# A nanobody against a glyoxalase-like protein

The surface this nanobody covers belongs to a glyoxalase-like domain-containing protein from Actinomycetota. It joins an acidic stretch of loop and helix to neighbouring strands bearing aromatic and aliphatic side chains. All structures and outcomes here are model predictions, and none comes from an experiment.

Target sequence: MRFQIAVDAADPHRLADFWAAALGWAVEDHEPAVRAALEAGHADDTDVVTHNGRLAWSAAAAAVLPGSTREDSGRRLLFQAVPEAKAGKNRLHLDLSVGRDRLDAETERLTALGATVLYRVDEPAGFHVTLQDPEGNEFCVQ

Starting nanobody: QVQLQESGGGLVQPGGSLRLSCAASGTTSFGILVGWYRQAPGKERELVASINADGRLRYAESVEGRFTISRDNVKNTLYLQMNSLKPEDTAMYYCRDVFNDSWGQGTQVTVSS

Predicted starting complex, target first:
């Protein structure tokens, strides 16, 4: 069974930019598909935006591991625009494995990208930092 | 894999009604940009109606006021209510998921006097 991770978003492009940079992934290039849809009359100006100099879908964006395909589970984060704001703590979140020696540097890098630190644990039994992405989705670095 | 399955086509007299359904599977993103297209013999496939994530509707001028597109996000299903059918509405009707670049196999609608 294959799967994809989908994330509800207020701004799918902001989140795709953040998560691509955070993971060392790429923003998926939708420009050829958007152009084809516009040319065929399957989309109009209200369905598209220009983001970072490329045509993109107004309501969706994705971050992908370079070289992966839609057949590779867990290699794509799809961000979809929804009108509902986030309420409460997420029950699922990503754990980013960087190692103890890079924890502080990666936390600084992630906050420069737009994450917010909630708290950190640094004990003999374990270490991690809990952060939120730009829309308040919780994740950990360990 | 996204799979789209149309149903509800058939033979109907002019002035009659049909309701088409399109069930989507293999995706949670079916609601981003979806629609109905049709192809009559010897013609190119054309837009009939579409709906996007914001609920914005588009209709071909030839069907406006007679056809209604709707969607049930719980059932992951797209509908086309076709009223006041005319012989020129005769075509193969296709469900289209633009974001996932997927087509259904089509359902035939035939309006004959």
């Amino acid at each position: 069974m294959r799967f994809q991770i989908a994330v509800d978003a207020a701004d799918p492009h902001r989140l795709a930019d953040f998560w691509a940079a955070a993971l060392g992934w790429a923003v998926e290039d939708h420009e050829p598909a958007v152009r084809a849809a516009l040319e065929a009359g399957h989309a109009d100006d209200t369905d598209v935006v220009t983001h970072n100099g490329r045509l993109a879908w107004s309501a969706a964006a994705a971050a992908v591991l370079p070289g992966s395909t839609r057949e590779d589970s867990g290699r794509r984060l799809l961000f979809q625009a929804v009108p509902e704001a986030k309420a409460g703590k997420n029950r699922l979140h990503l754990d980013l494995s960087v190692g103890r020696d890079r924890l502080d540097a990666e936390t600084e890098r992630l906050t420069a990208l737009g994450a917010t630190v909630l708290y950190r644990v640094d004990e003999p039994a374990g270490f991690h930092v809990t952060l939120q992405d730009p829309e308040g989705n919780e994740f950990c670095v360990q | 894999q996204v799979q789209l399955q149309e149903s509800g086509g058939g033979l109907v007299q002019p002035g009659g009604s049909l309701r088409l359904s399109c069930a989507a599977s293999g995706t949670t993103s079916f609601g981003i940009l979806v629609g109905w297209y049709r192809q009559a013999p010897g013609k190119e496939r054309e837009l009939v109606a579409s709906i996007n994530a914001d609920g914005r509707l588009r209709y071909a001028e030839s069907v406006e006021g007679r056809f209604t597109i709707s969607r049930d996000n719980v059932k992951n299903t797209l509908y086309l209510q076709m009223n006041s059918l005319k012989p020129e509405d005769t075509a193969m009707y296709y469900c289209r998921d633009v974001f996932n670049d997927s087509w259904g196999q089509g359902t035939q609608v035939t309006v004959s006097s």

Numbering runs sequentially along each chain, without an antibody scheme. Substitutions are always in the binder, and each mutant is compared with the working design, the best so far.

## S29A+L33R

Q: In CDR1, Ser29 grazes target Leu78 and Gln80, while Leu33 packs against target Ala43 and Asp47. What does S29A+L33R do?

A: The modelled interaction gets much stronger, and this becomes the working design. Arg33 forms salt bridges with target Asp44 and Asp47 and hydrogen-bonds to Thr46, which binder Asn52 now also reaches. Ala29 remains peripheral, so positive charge beside the acids is the likelier cause, though neither substitution is isolated.

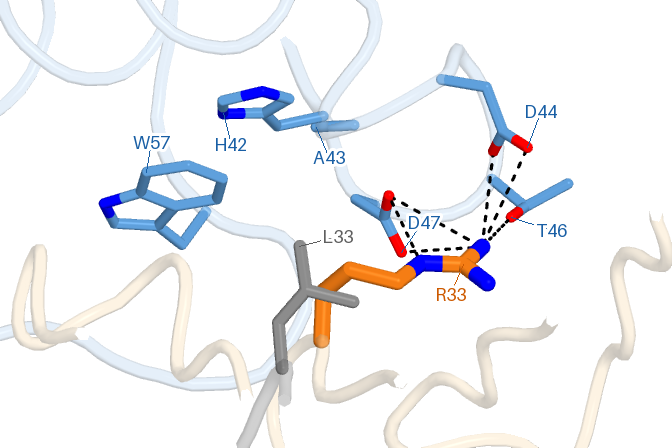
L33R beside target Asp44, Thr46 and Asp47, with the old side chain gray, the new one orange and target residues blue. These views use one predicted model apiece and draw its polar contacts as dashes; the text goes by what most predictions agree on, which may be fewer bonds.

## V98R+F99D

Q: In CDR3, Val98 rests on target His42 and Trp57, and Phe99 on Trp57, Ala60 and Leu78. How does V98R+F99D fare?

A: It makes the modelled interaction far weaker, and no reliable pose emerges. Burying charges against this largely nonpolar patch probably costs too much.

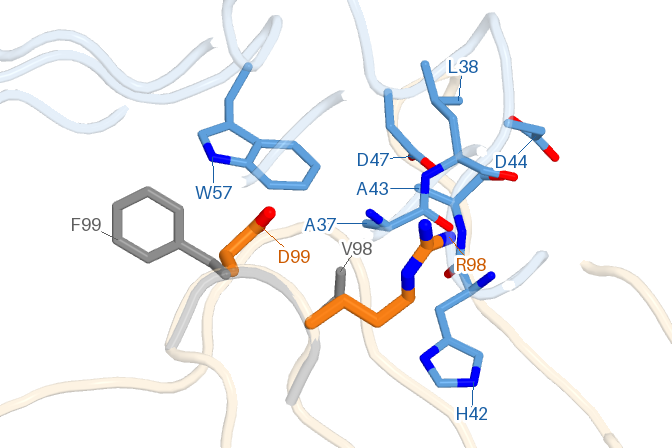
V98R+F99D laid onto the earlier pose, near target His42 and Trp57.

## T28S+I32L

Q: The backbone of Thr28 hydrogen-bonds to target Gln80, and Ile32 packs against target Trp57, Ala59 and Ala60. What follows from T28S+I32L?

A: The modelled interaction weakens sharply, leaving the binder's placement uncertain. Leucine branches farther from the backbone than isoleucine and may fit poorly, but either substitution could be responsible.

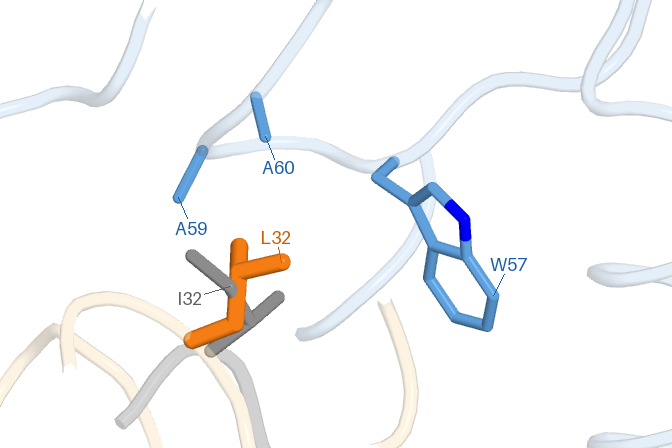
I32L with target Trp57, Ala59 and Ala60.

## A29V+A53G

Q: Ala29 brushes target Leu78 and Gln80, and Ala53 in CDR2 brushes target Ala59. Does A29V+A53G matter?

A: Yes, the modelled interaction is much weaker, with no dependable pose. Such light contacts do not explain the loss; valine might crowd CDR1, or glycine loosen CDR2.

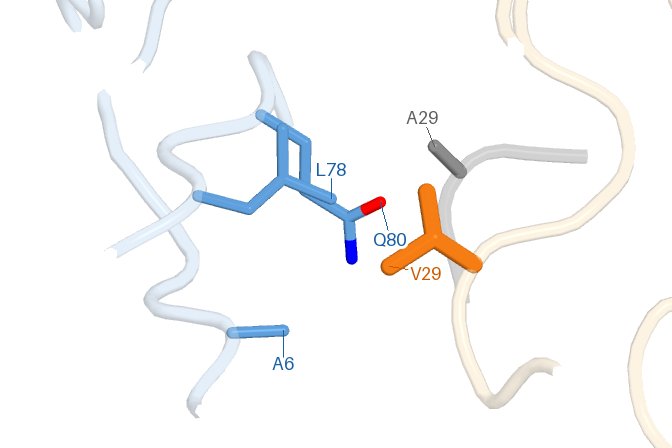
A29V near target Leu78 and Gln80.

## N52S+R58K

Q: Asn52 hydrogen-bonds to target Thr46 and Asp47. Arg58 pairs with target Asp44 and bonds to the Gly41 backbone. What about N52S+R58K?

A: A weaker modelled interaction results. Lys58 keeps the salt bridge but loses Gly41, and Ser52 scarcely reaches Asp47. Binder Arg33 loses its bond to Thr46, while binder Arg56 engages Thr46 and Asp47. The shorter side chains seem unable to sustain the original network.

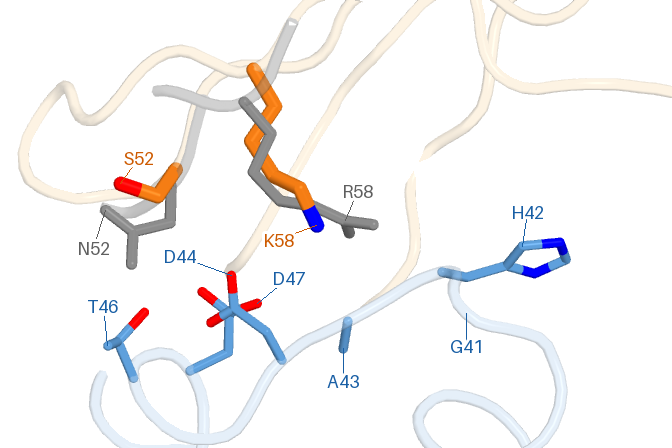
N52S+R58K with target Gly41, Asp44, Thr46 and Asp47.

## N52K+R56F

Q: Beside Asn52 and its bonds to target Thr46 and Asp47, Arg56 leans on Thr46. Where does N52K+R56F lead?

A: To a far weaker modelled interaction, without a trustworthy pose. Lysine suits the local charge but may be too long to replace the amide, and phenylalanine removes a positive charge near the acids.

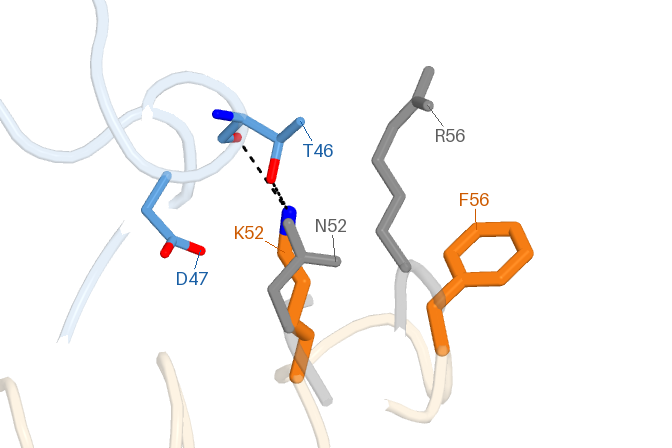
N52K+R56F beside target Thr46 and Asp47.

## T28S+I32V

Q: Thr28 still meets target Gln80 through its backbone, and Ile32 lies on target Trp57, Ala59 and Ala60. What does T28S+I32V give?

A: The modelled interaction gets stronger, and both substitutions enter the working design. Ser28 hydrogen-bonds to Gln80, and Val32 packs on Trp57 and Ala59. This mutant differs from T28S+I32L only at position 32, so valine is clearly preferred to leucine, perhaps because it is compact and keeps isoleucine's branching near the backbone.

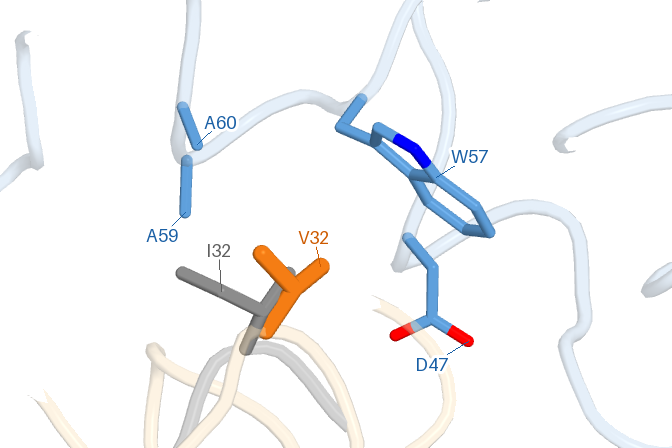
I32V among target Asp47, Trp57, Ala59 and Ala60.

## R33F+R56F

Q: Arg33 engages target Asp44, Thr46 and Asp47, and Arg56 packs on Thr46. What happens with R33F+R56F?

A: The modelled interaction becomes much weaker, and no pose is convincing. Phenyl rings offer neither charge nor hydrogen-bond donors, probably leaving the aspartates covered but poorly partnered.

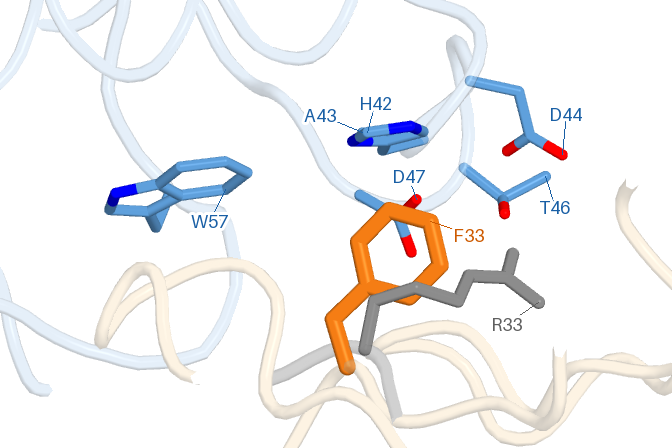
R33F laid onto the earlier pose, by target Asp44, Thr46 and Asp47.

## N52S+V98T

Q: Asn52 bonds to target Thr46 and Asp47, and Val98 sits on target His42 and Trp57. How does N52S+V98T compare?

A: Its modelled interaction is far weaker. Thr98 keeps the packing and adds a hydrogen bond to the His42 backbone, but Ser52 only skims Asp47. Binder Arg33 and Arg58 lose their bonds to Thr46 and Gly41, respectively, although Arg56 gains bonds to Thr46. The disturbed network probably contributes, as may a hydroxyl in a nonpolar spot.

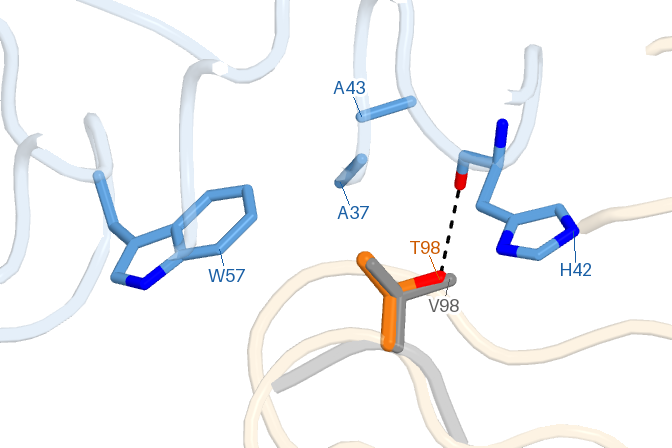
V98T against target His42 and Trp57.

## R33L+D54A

Q: Arg33 bridges target Asp44 and Asp47, whereas Asp54 in CDR2 hardly meets target Thr46. What comes of R33L+D54A?

A: Strength falls steeply in the modelled interaction. Leu33 returns to packing on Ala43 and Asp47, and Ala54 has no lasting contact. Binder Val32 also slips from target Trp57 toward Ala60. The missing salt bridges are the likeliest cause, consistent with the first mutant.

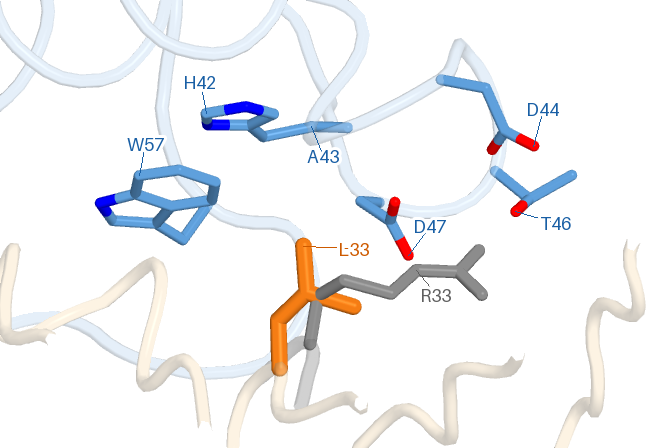
R33L with target Ala43, Asp44 and Asp47.

## R33K+N52F

Q: Arg33 and Asn52 both engage target Thr46 and Asp47, and Arg33 also reaches Asp44. What is the effect of R33K+N52F?

A: The modelled interaction gets much weaker, and the pose is unresolved. Lysine keeps the charge but lacks arginine's broad hydrogen-bonding head, while phenylalanine cannot replace the amide's bonds. Either could undo the network.

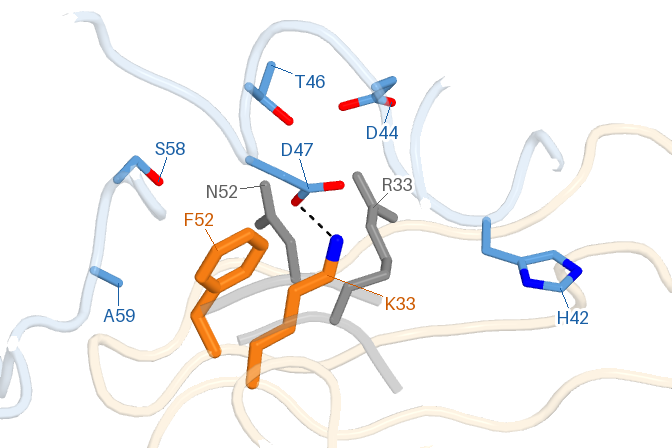
R33K+N52F near target Asp44, Thr46 and Asp47.

## A53I+R96N

Q: Ala53 lies at the edge of target Ala59, and Arg96 in CDR3 hydrogen-bonds to target His42. Which way does A53I+R96N go?

A: Toward a weaker modelled interaction. Ile53 packs on Ala59, but Asn96 only grazes His42, and binder Asn52 loses its bond to the Thr46 backbone. The added packing apparently fails to compensate, or itself disturbs CDR2.

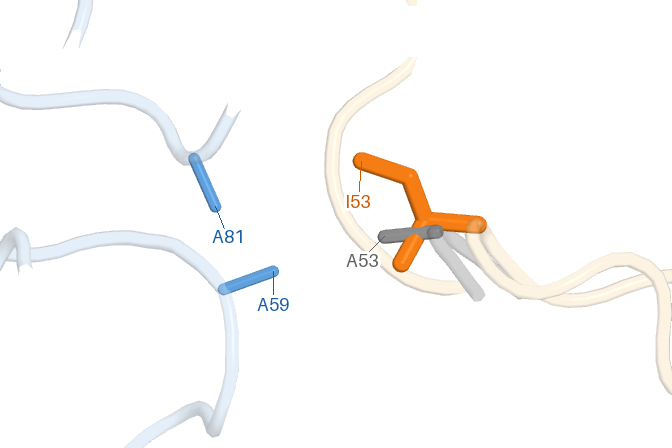
A53I beside target Ala59 and Ala81.

## V98I+F99L

Q: Val98 contacts target His42 and Trp57, while Phe99 now spans target His30, Trp57, Ala60 and Leu78. What does V98I+F99L change?

A: The modelled interaction is greatly weakened, with no credible placement. Both residues remain hydrophobic, so shape seems to matter: isoleucine may crowd its site, or leucine underfill the ring's space.

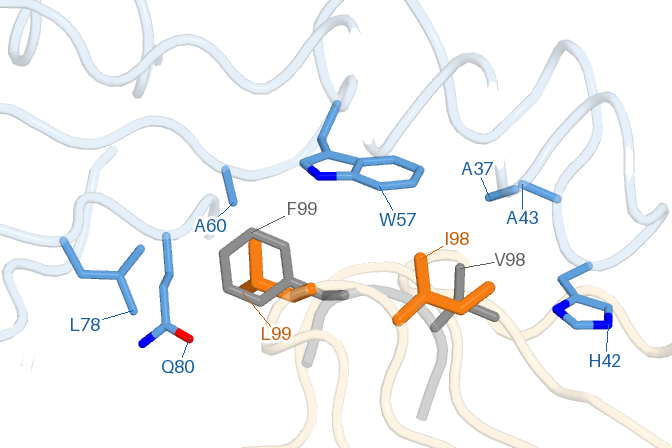
V98I+F99L with target His42, Trp57, Ala60 and Leu78.

## R33K+A53D

Q: Arg33 pairs with target Asp44 and Asp47, and Ala53 lightly meets target Ala59. How about R33K+A53D?

A: This leaves the modelled interaction far weaker and the pose undetermined. Lysine may be an inadequate substitute at 33, but Asp53 also adds negative charge near an acidic surface, so the causes cannot be separated.

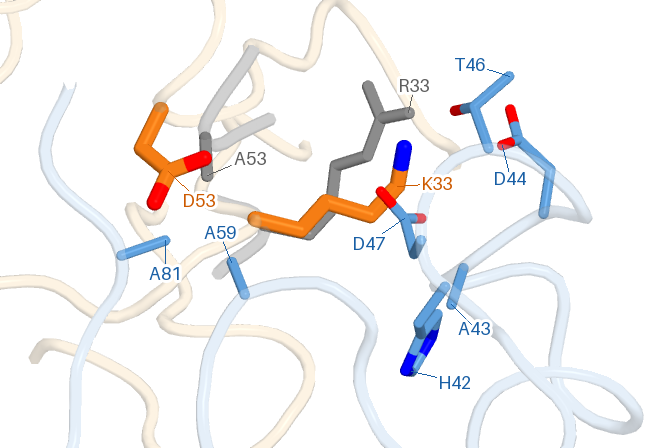
R33K+A53D laid onto the earlier pose, near target Asp44, Asp47 and Ala59.

## A29S+N52S

Q: Ala29 now packs on target Gln80, and Asn52 bonds to target Thr46 and Asp47. What does A29S+N52S yield?

A: The modelled interaction gets weaker. Ser29 gains a hydrogen bond to Gln80, but Ser52 makes only glancing contact with Asp47. As in the other Ser52 mutants, binder Arg56 bonds to Thr46 while Arg33 lets go of it. That recurrence suggests Asn52 helps organize its neighbours.

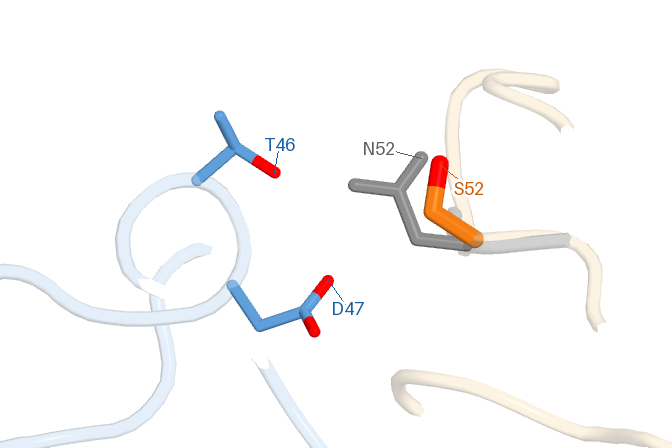
N52S by target Thr46 and Asp47.

## V98S+F99R

Q: Val98 and Phe99 together cover target Trp57, with His42 on one side and Leu78 on the other. What results from V98S+F99R?

A: A much weaker modelled interaction, lacking any settled pose. Serine gives up nonpolar surface, and arginine probably brings an unwelcome charge into the hydrophobic patch, near target Arg76.

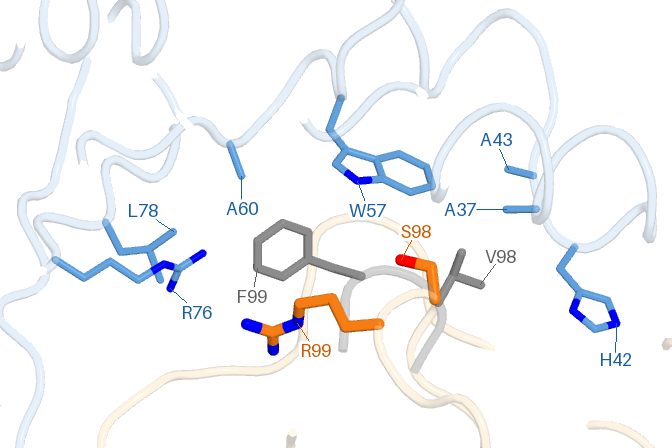
V98S+F99R laid onto the earlier pose, with target His42, Trp57, Arg76 and Leu78.

## D54K+R96Y

Q: Asp54 just skirts target Thr46, and Arg96 hydrogen-bonds to target His42. How does D54K+R96Y turn out?

A: The modelled interaction grows stronger, making this the working design. Tyr96 packs against His42, and binder framework residue Tyr37 gains a hydrogen bond to that histidine. Lys54 only brushes target Ser58, although reversing the charge may suit the acidic neighbourhood. Either substitution, or both, could supply the gain.

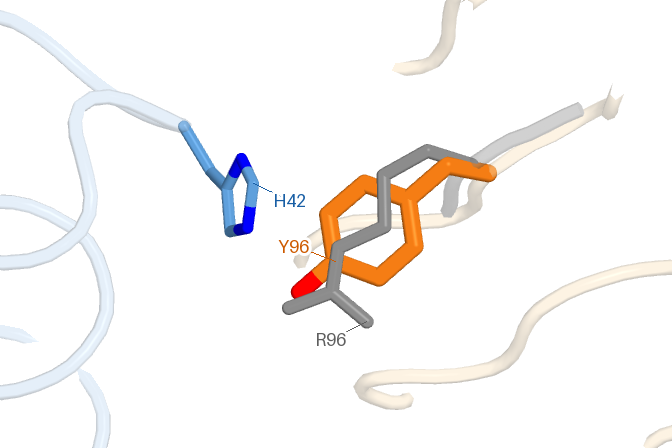
R96Y against target His42.

## A53M+Y96N

Q: Ala53 makes faint contact with target Ala59, and Tyr96 rests against target His42. What does A53M+Y96N bring?

A: The modelled interaction weakens. Met53 packs on Ala59, but Asn96 holds no steady contact, and binder Tyr37 loses its bond to His42. Exposing the histidine is a plausible cause, though, as with A53I+R96N, bulk at 53 could also contribute.

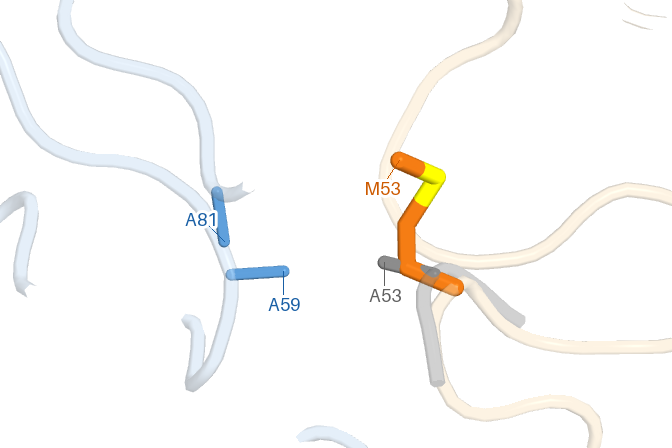
A53M near target Ala59 and Ala81.

## The overall best design

The best design carries T28S+S29A+I32V+L33R+D54K+R96Y. Its modelled interaction is much stronger than the starting nanobody's, and its predicted interface has moderate confidence.

Final sequence: QVQLQESGGGLVQPGGSLRLSCAASGTSAFGVRVGWYRQAPGKERELVASINAKGRLRYAESVEGRFTISRDNVKNTLYLQMNSLKPEDTAMYYCYDVFNDSWGQGTQVTVSS

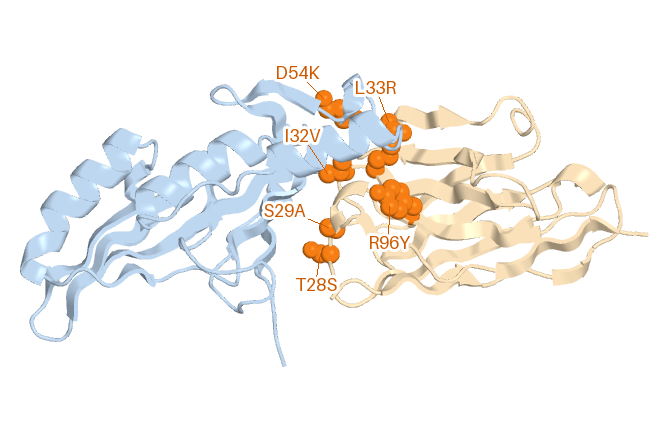
The final complex, with the target pale blue, the binder pale orange and side chains that differ from the start as orange spheres.

## What this target wants

At target Asp44, Thr46 and Asp47, the predictions favor positive charge with precise hydrogen bonding. Binder Arg33 reaches both acids, Asn52 bonds to Thr46 and Asp47, Arg58 pairs with Asp44, and Arg56 rests on Thr46.

Around target Trp57, they favor closely fitted nonpolar side chains: valines at binder positions 32 and 98, and Phe99 extending to His30, Ala60 and Leu78. Target His42 is best served by aromatic company from binder Tyr37, Tyr96 and Trp103. At the rim, the favored design has small residues at 28, 29 and 53, with Ser28 bonding to target Gln80, and lysine at 54.

The predictions argue against leucine at 32, replacing Arg33 or Asn52, asparagine at 96, and charge or altered shape at 98 and 99. Because substitutions come in pairs, most of these single-position preferences remain inferences.